Researcher: The target is an anti-sigma factor antagonist from Bacillota: MSLEVSKKYQEEQNVWIIKPVGEVDIYTSEEFKTLLVQSIEEKKSDLIVDGENLDYIDSTGLGVLISALKKAKEYEKSISIINIKPSIKKLFELTSLNKVFTIKE

The starting nanobody, numbered sequentially along its chain, is: QVQLVESGGGLVQPGGSLRLSCAASGRTADTYIDNWVRQPPGKGLEWVSGILNSIGLKTYADSVEGRFTIIRDNDKKMVYLQMTSLKTEDTAVYYCARTEIGLLLPHYEGQGTQVTVSS

Here is the predicted structure of the unmutated complex.
């Protein structure tokens, strides 16, 4: 039920690295959405979500990622997801969102 | 509850074209992905194409990209698969499927429509 997010912009690749720590759920999703969307708008960039410390994400959190992807596509950019737990990877597979987001191991 | 009904399959020659239709009825969720999947004779299911309703993003399997187009008509509650440059390896039963992005992630499938590509 808590979420902290670090972010780092990589200028050479024009990409945000976003590293959520904790859980993305109904209680944390609106703040996470605002951060992702504003980051994309600021640099009109690709975005990488590094899930190394992402403990949990539910359907509300998937909705946040979809909202961020909509913004990225307005600038012809994309969102990649890396370092997620097998249980989270399975959630992307069950929803077919692994066909929408680039999932890397 | 959502019901999906496919139609438009048939026999077509290699190089030909065919359009599959998927009629959706029942409730409409806010966010969902509609997919076409196919089952070639004696083989497992193979994903073909998808469309995310909220942003209209279309995705394709490598084997069909450039030849197939997924189309959504929200007013008619229809999803189409426009197939061109058909090959014998496209022979399969084609299914439309919907996964809703929400609590419990409901999944729905139609009954399938046969596409046969042969000379």
């Amino acid at each position: 039920m808590s979420l902290e997010v670090s972010k780092k912009y990589q200028e050479e690749q024009n990409v945000w690295i976003i590293k959520p720590v904790g859980e993305v759920d109904i209680y944390t999703s609106e703040e996470f959405k605002t951060l992702l969307v504003q980051s994309i708008e600021e640099k009109k960039s690709d975005l990488i979500v590094d899930g190394e410390n992402l403990d949990y994400i539910d359907s509300t959190g998937l909705g946040v990622l979809i909202s961020a992807l909509k913004k990225a596509k307005e600038y012809e950019k994309s969102i990649s997801i890396i370092n997620i737990k097998p249980s989270i990877k399975k959630l992307f597979e069950l929803t077919s969102l692994n066909k929408v987001f680039t999932i890397k191991e | 509850q959502v019901q999906l009904v496919e139609s438009g399959g048939g026999l077509v020659q290699p190089g030909g074209s065919l359009r599959l239709s998927c009629a959706a009825s029942g409730r409409t969720a806010d966010t969902y992905i509609d997919n076409w999947v196919r089952q070639p004779p004696g083989k497992g299911l193979e994903w073909v194409s998808g469309i995310l309703n909220s942003i209209g993003l279309k995705t394709y399997a490598d084997s069909v990209e450039g030849r197939f187009t997924i189309i959504r008509d929200n007013d008619k509650k229809m999803v189409y698969l426009q197939m061109t440059s058909l090959k014998t390896e496209d022979t399969a039963v084609y299914y439309c499927a919907r996964t809703e992005i929400g609590l419990l992630l409901p999944h729905y499938e139609g009954q399938g429509t046969q596409v046969t590509v042969s000379s």

Modeller: Every structure here is predicted, and every binding outcome is inferred from those models rather than measured.

Researcher: The first step is I33D/L105V. Binder I33 rests against target S96 and L97, and binder L105 against target L91 and T95. What happens?

Modeller: The modelled interaction gets much weaker, and the nanobody has no reliable placement. Burying a charge beside target L97 may be costly, as may shortening the leucine.

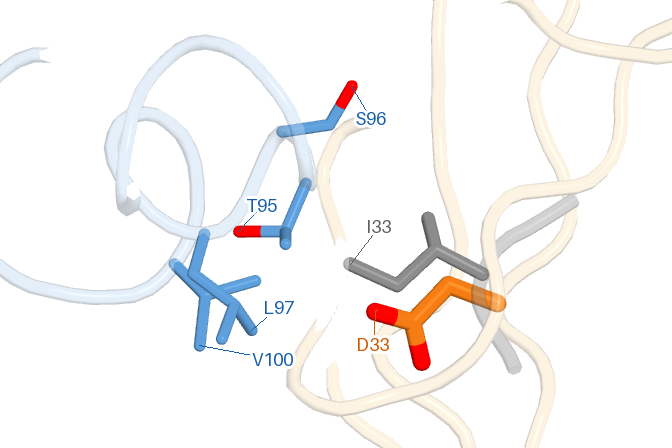
I33D is overlaid on the earlier pose near target T95, S96 and L97, with the old side chain gray, the new orange and the target blue. The close-ups each come from a single predicted structure, whose polar contacts are dashed; the text follows the consensus of the predictions, so the two can differ.

Researcher: What about I101F/L105F? Binder I101 touches target I66 and T95, while L105 meets target L91 and T95.

Modeller: That is computed to be very unfavorable, leaving the docking uncertain. Both positions stay hydrophobic, so the rings may simply be too bulky.

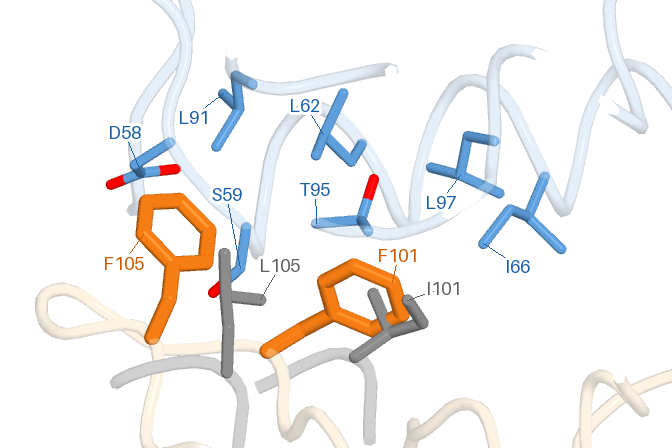
I101F/L105F is shown with target I66, L91 and T95.

Researcher: In L52I/L57Y/I101T, the old L52 contacts target I66, L57 grazes target L69 and V100, and I101 meets target I66 and T95.

Modeller: The predicted interaction is far weaker, with no settled arrangement. Threonine may cover the hydrophobic surface poorly, though the substitutions cannot be separated.

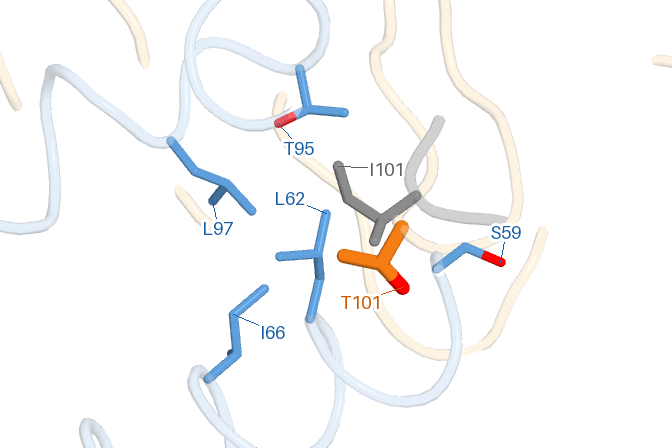
I101T appears beside target I66, T95 and L97.

Researcher: And L57G/L103I? Binder L57 only brushes target L69 and V100, as L103 does target S59.

Modeller: The modelled interaction weakens sharply, so the starting design remains the current lead. No dependable complex emerges. Such light contacts hardly explain this; glycine's flexibility or isoleucine's branching might disturb the backbone.

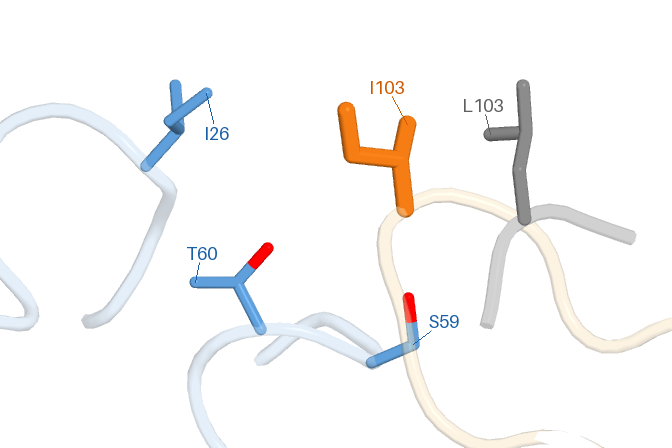
L103I is drawn with target I26, S59 and T60.

Researcher: Next is I33T/L57E/L104T. Binder I33 lies against target S96 and L97, L57 skims target L69 and V100, and L104 has no lasting contact.

Modeller: The modelled interaction gets stronger, making this the current lead. Binder T33 hydrogen-bonds to the backbone of target T95, E57 forms a salt bridge with target K73, and T104 stays unengaged. Binder L52 also gains target L97 and V100, and I55 gains target I66. The matched polar partners plausibly seat the hydrophobic residues better, but the credit belongs to the set.

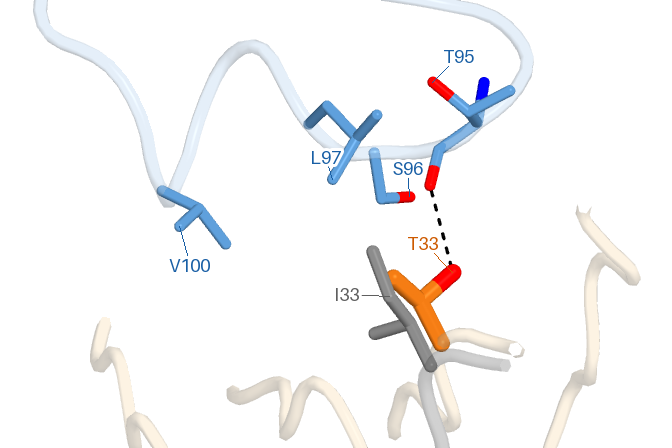
I33T is shown near target T95, S96 and L97.

Researcher: How does N35Y/I55V/I101R fare? Binder N35 hydrogen-bonds to target S96, I55 touches target I66, L69 and K70, and I101 touches target I66, T95 and L97.

Modeller: It is computed to be highly unfavorable, without a trustworthy binding mode. Tyrosine may not fit where asparagine bonds, and arginine brings charge to a largely nonpolar patch.

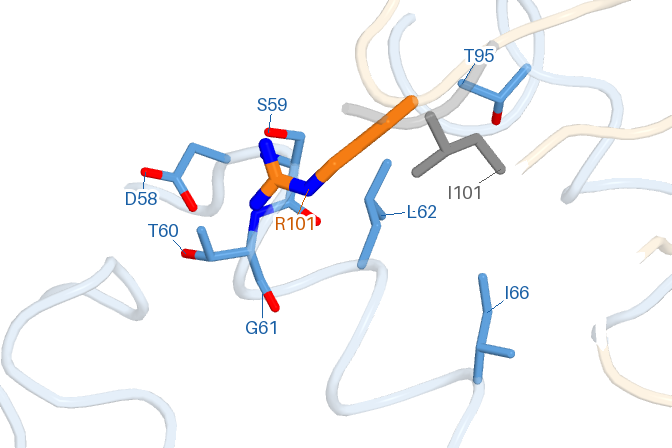
I101R is overlaid on the earlier pose near target L62, I66 and T95.

Researcher: Consider T33Q/N35T/L105F. Binder T33 bonds to the target's T95 backbone, N35 bonds to target S96, and L105 contacts target L91 and T95.

Modeller: The modelled interaction becomes much weaker, and the orientation is unresolved. Changing side-chain lengths could misalign the hydrogen bonds, while phenylalanine could crowd its site.

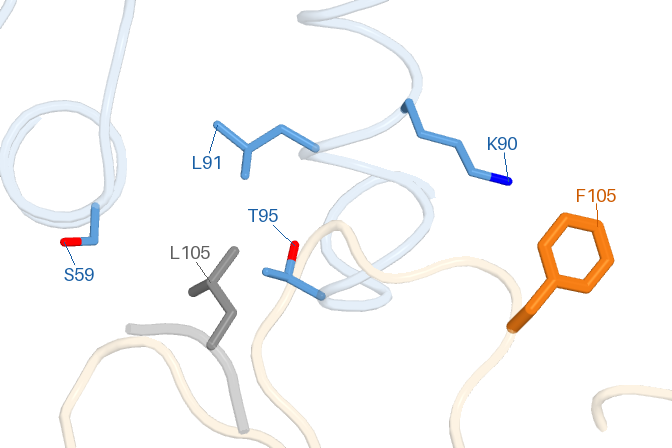
L105F is superimposed on the earlier pose beside target L91 and T95.

Researcher: What of G56D alone? That binder glycine has no persistent target partner.

Modeller: It is computed to be favorable and joins the current lead. The aspartate finds no steady partner either, and binder I55 loses target I66, so contacts don't explain the gain. Longer-range attraction to target lysines is one possibility.

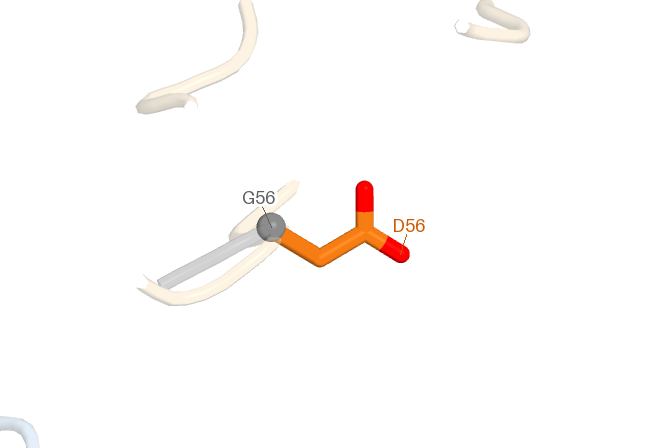
G56D is shown with no target residue close enough to draw.

Researcher: Then comes E57Q/L105H. Binder E57 pairs with target K73, and L105 now leans on target T95.

Modeller: The predicted interaction gets far weaker. Binder Q57 hydrogen-bonds to target K73 and touches target V100, while H105 meets target S59, L91 and T95. The added contacts apparently cannot offset losing the charge pair, putting polar histidine in leucine's place, or both.

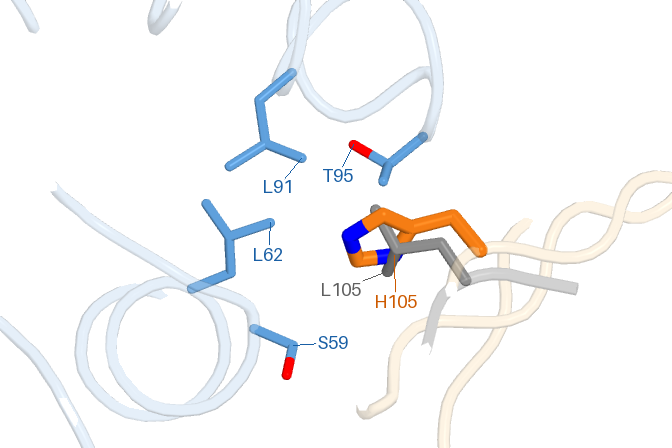
L105H appears with target S59, L91 and T95.

Researcher: And L52W/L103K/T104S? Binder L52 nestles among target I66, L97 and V100, L103 grazes target S59, and T104 lacks a steady contact.

Modeller: This step is computed to be strongly unfavorable, with no convincing placement. Tryptophan may overfill the leucine's site, although the other substitutions could contribute.

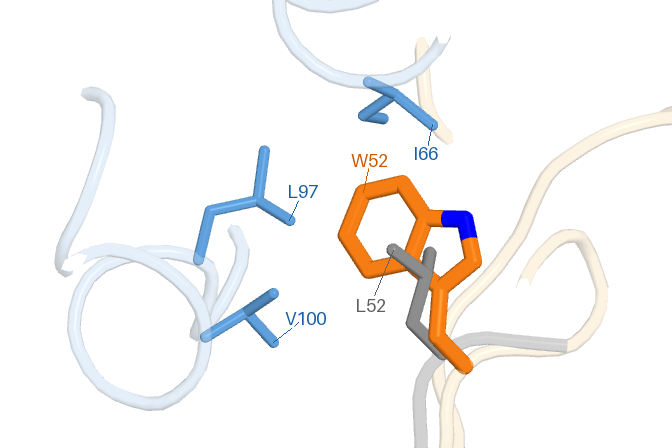
L52W is overlaid on the earlier pose among target I66, L97 and V100.

Researcher: T33I/E57L/T104L restores the starting residues at those positions. Binder T33 bonds to the target's T95 backbone, E57 pairs with target K73, and T104 is unengaged.

Modeller: The modelled interaction weakens greatly. Binder I33 touches target S96 and L97, L57 merely rests against target K73, and L104 stays free. Binder L52 loses target L97 and V100, and I101 loses target L97. This supports the idea that the polar pairings help organize nearby packing.

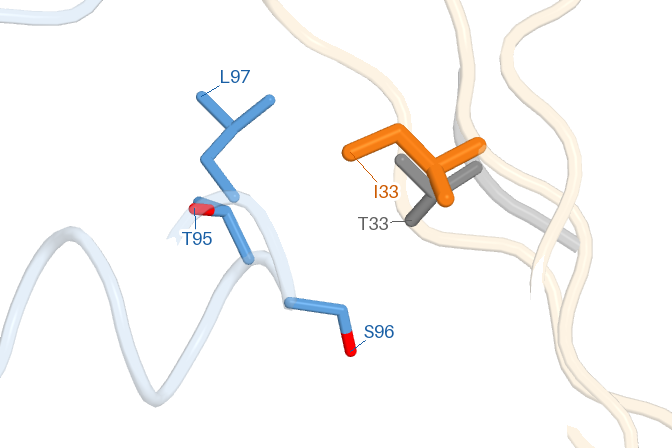
T33I is drawn beside target T95, S96 and L97.

Researcher: What does L52K/T59Q do? Binder L52 contacts target I66, L97 and V100, and binder T59 lies against target K99.

Modeller: It makes the predicted interaction much weaker and the docking unreliable. Burying lysine's charge among hydrophobic side chains is a likely cause, though T59Q is not cleared.

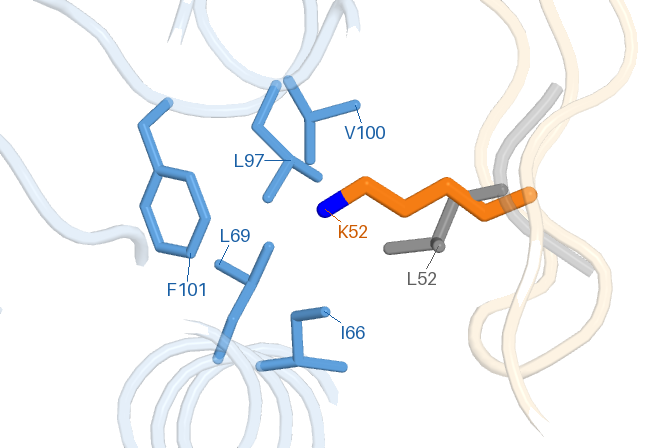
L52K is superimposed on the earlier pose near target I66, L97 and V100.

Researcher: In T33Y/L52V/T99S, binder T33 starts out bonded to the target's T95 backbone, L52 touches target I66, L97 and V100, and binder T99 touches target T95.

Modeller: The combination is computed to be very unfavorable, and no clear complex forms. Tyrosine may be too large, while valine and serine may leave gaps.

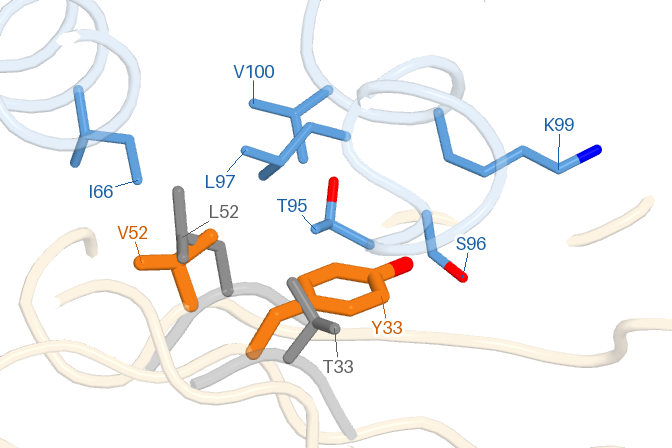
T33Y/L52V is shown with target I66, T95, L97 and V100.

Researcher: How about T33I/S54L/I55T? Binder T33 has its bond to target T95, S54 brushes target I66 and K70, and I55 contacts target L69 and K70.

Modeller: The modelled interaction gets weaker. Binder I33 touches target S96, L54 meets target I66, and T55 keeps isoleucine's partners. Binder T31, E57 and I101 gain target I66, V100 and L62, respectively, but binder N35, L52 and T99 lose target S96, L97 and T95. The hydrogen bonds lost at binder positions 33 and 35 may outweigh the new packing.

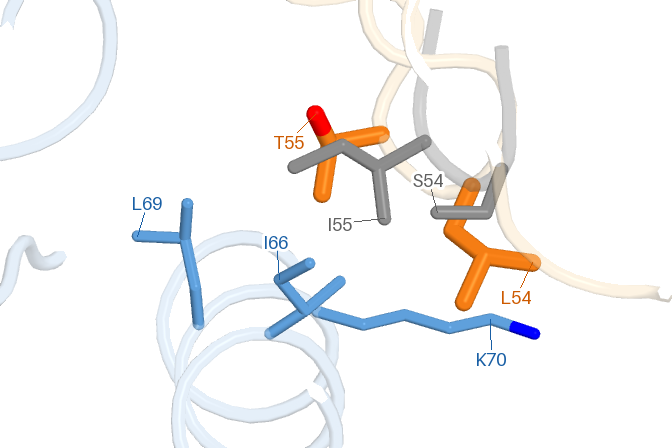
S54L/I55T appears beside target I66, L69 and K70.

Researcher: And L52R by itself, replacing the leucine that contacts target I66, L97 and V100?

Modeller: The predicted interaction is far weaker, with no credible placement. This isolates position 52 and suggests that its hydrophobic site cannot accommodate a long, charged side chain.

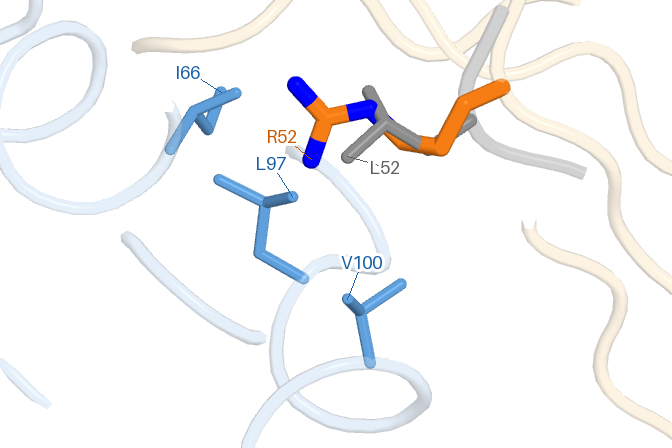
L52R is overlaid on the earlier pose with target I66, L97 and V100.

Researcher: Next is I101M/G102D. Binder I101 currently touches target T95 and L97, and the G102 backbone hydrogen-bonds to target S59.

Modeller: That is computed to be unfavorable. Binder M101 adds target L62 and I66, while binder T33, I55 and T59 gain target S96, I66 and V100, respectively. However, D102 holds no steady contact, and binder L105 loses target T95. Glycine may permit a loop shape that matters more than the extra packing.

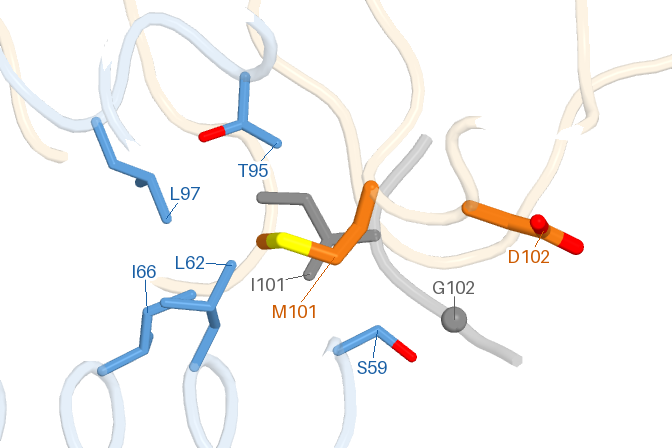
I101M/G102D is drawn with target S59, L62, I66, T95 and L97.

Researcher: What about T104S/P106R? Neither binder residue makes a lasting target contact beforehand.

Modeller: The modelled interaction gets stronger, and both substitutions enter the current lead. The S104 backbone hydrogen-bonds to target S59, while R106 has no steady partner. Binder T31 gains target I66, and L105 gains target S59. Replacing proline or removing threonine's branch may let the loop settle closer.

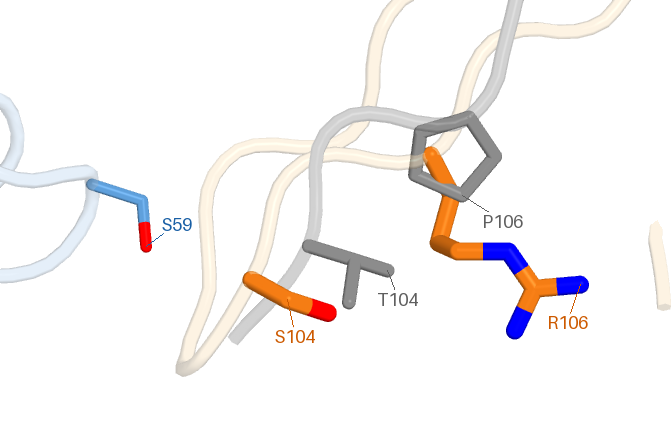
T104S/P106R is shown with target S59.

Researcher: Which design is best overall?

Modeller: The one carrying I33T/G56D/L57E/L104S/P106R, with a confidently predicted interface and a much stronger modelled interaction than the start: QVQLVESGGGLVQPGGSLRLSCAASGRTADTYTDNWVRQPPGKGLEWVSGILNSIDEKTYADSVEGRFTIIRDNDKKMVYLQMTSLKTEDTAVYYCARTEIGLSLRHYEGQGTQVTVSS

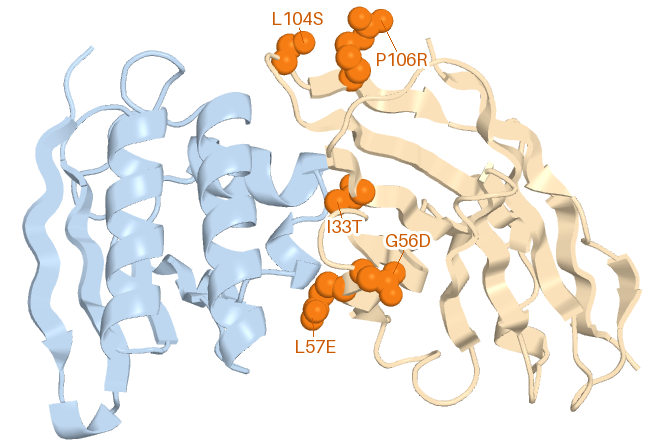
The whole final complex shows the target in pale blue and the binder in pale orange, with side chains that differ from the start as orange spheres.

Researcher: So what does this target want from a binder?

Modeller: The predictions favor medium-sized aliphatic side chains over its helical face. Binder L52 covers target I66, L97 and V100; I55 covers target L69 and K70; I101 covers target I66, T95 and L97; and L105 covers target S59, L91 and T95.

Around these, they favor well-matched polar groups: binder T33 bonding to the target's T95 backbone, N35 to target S96, and acidic E57 pairing with target K73, with binder D56 alongside. Binder residues 102 to 104 offer their backbone to target S59, apparently helped by small side chains at 102 and 104.

The predictions argue against positive charge at binder position 52. Less certainly, since those substitutions come in groups, they disfavor aromatic bulk at 33, 52, 101 and 105, and trading hydrogen bonds or the salt bridge for additional packing.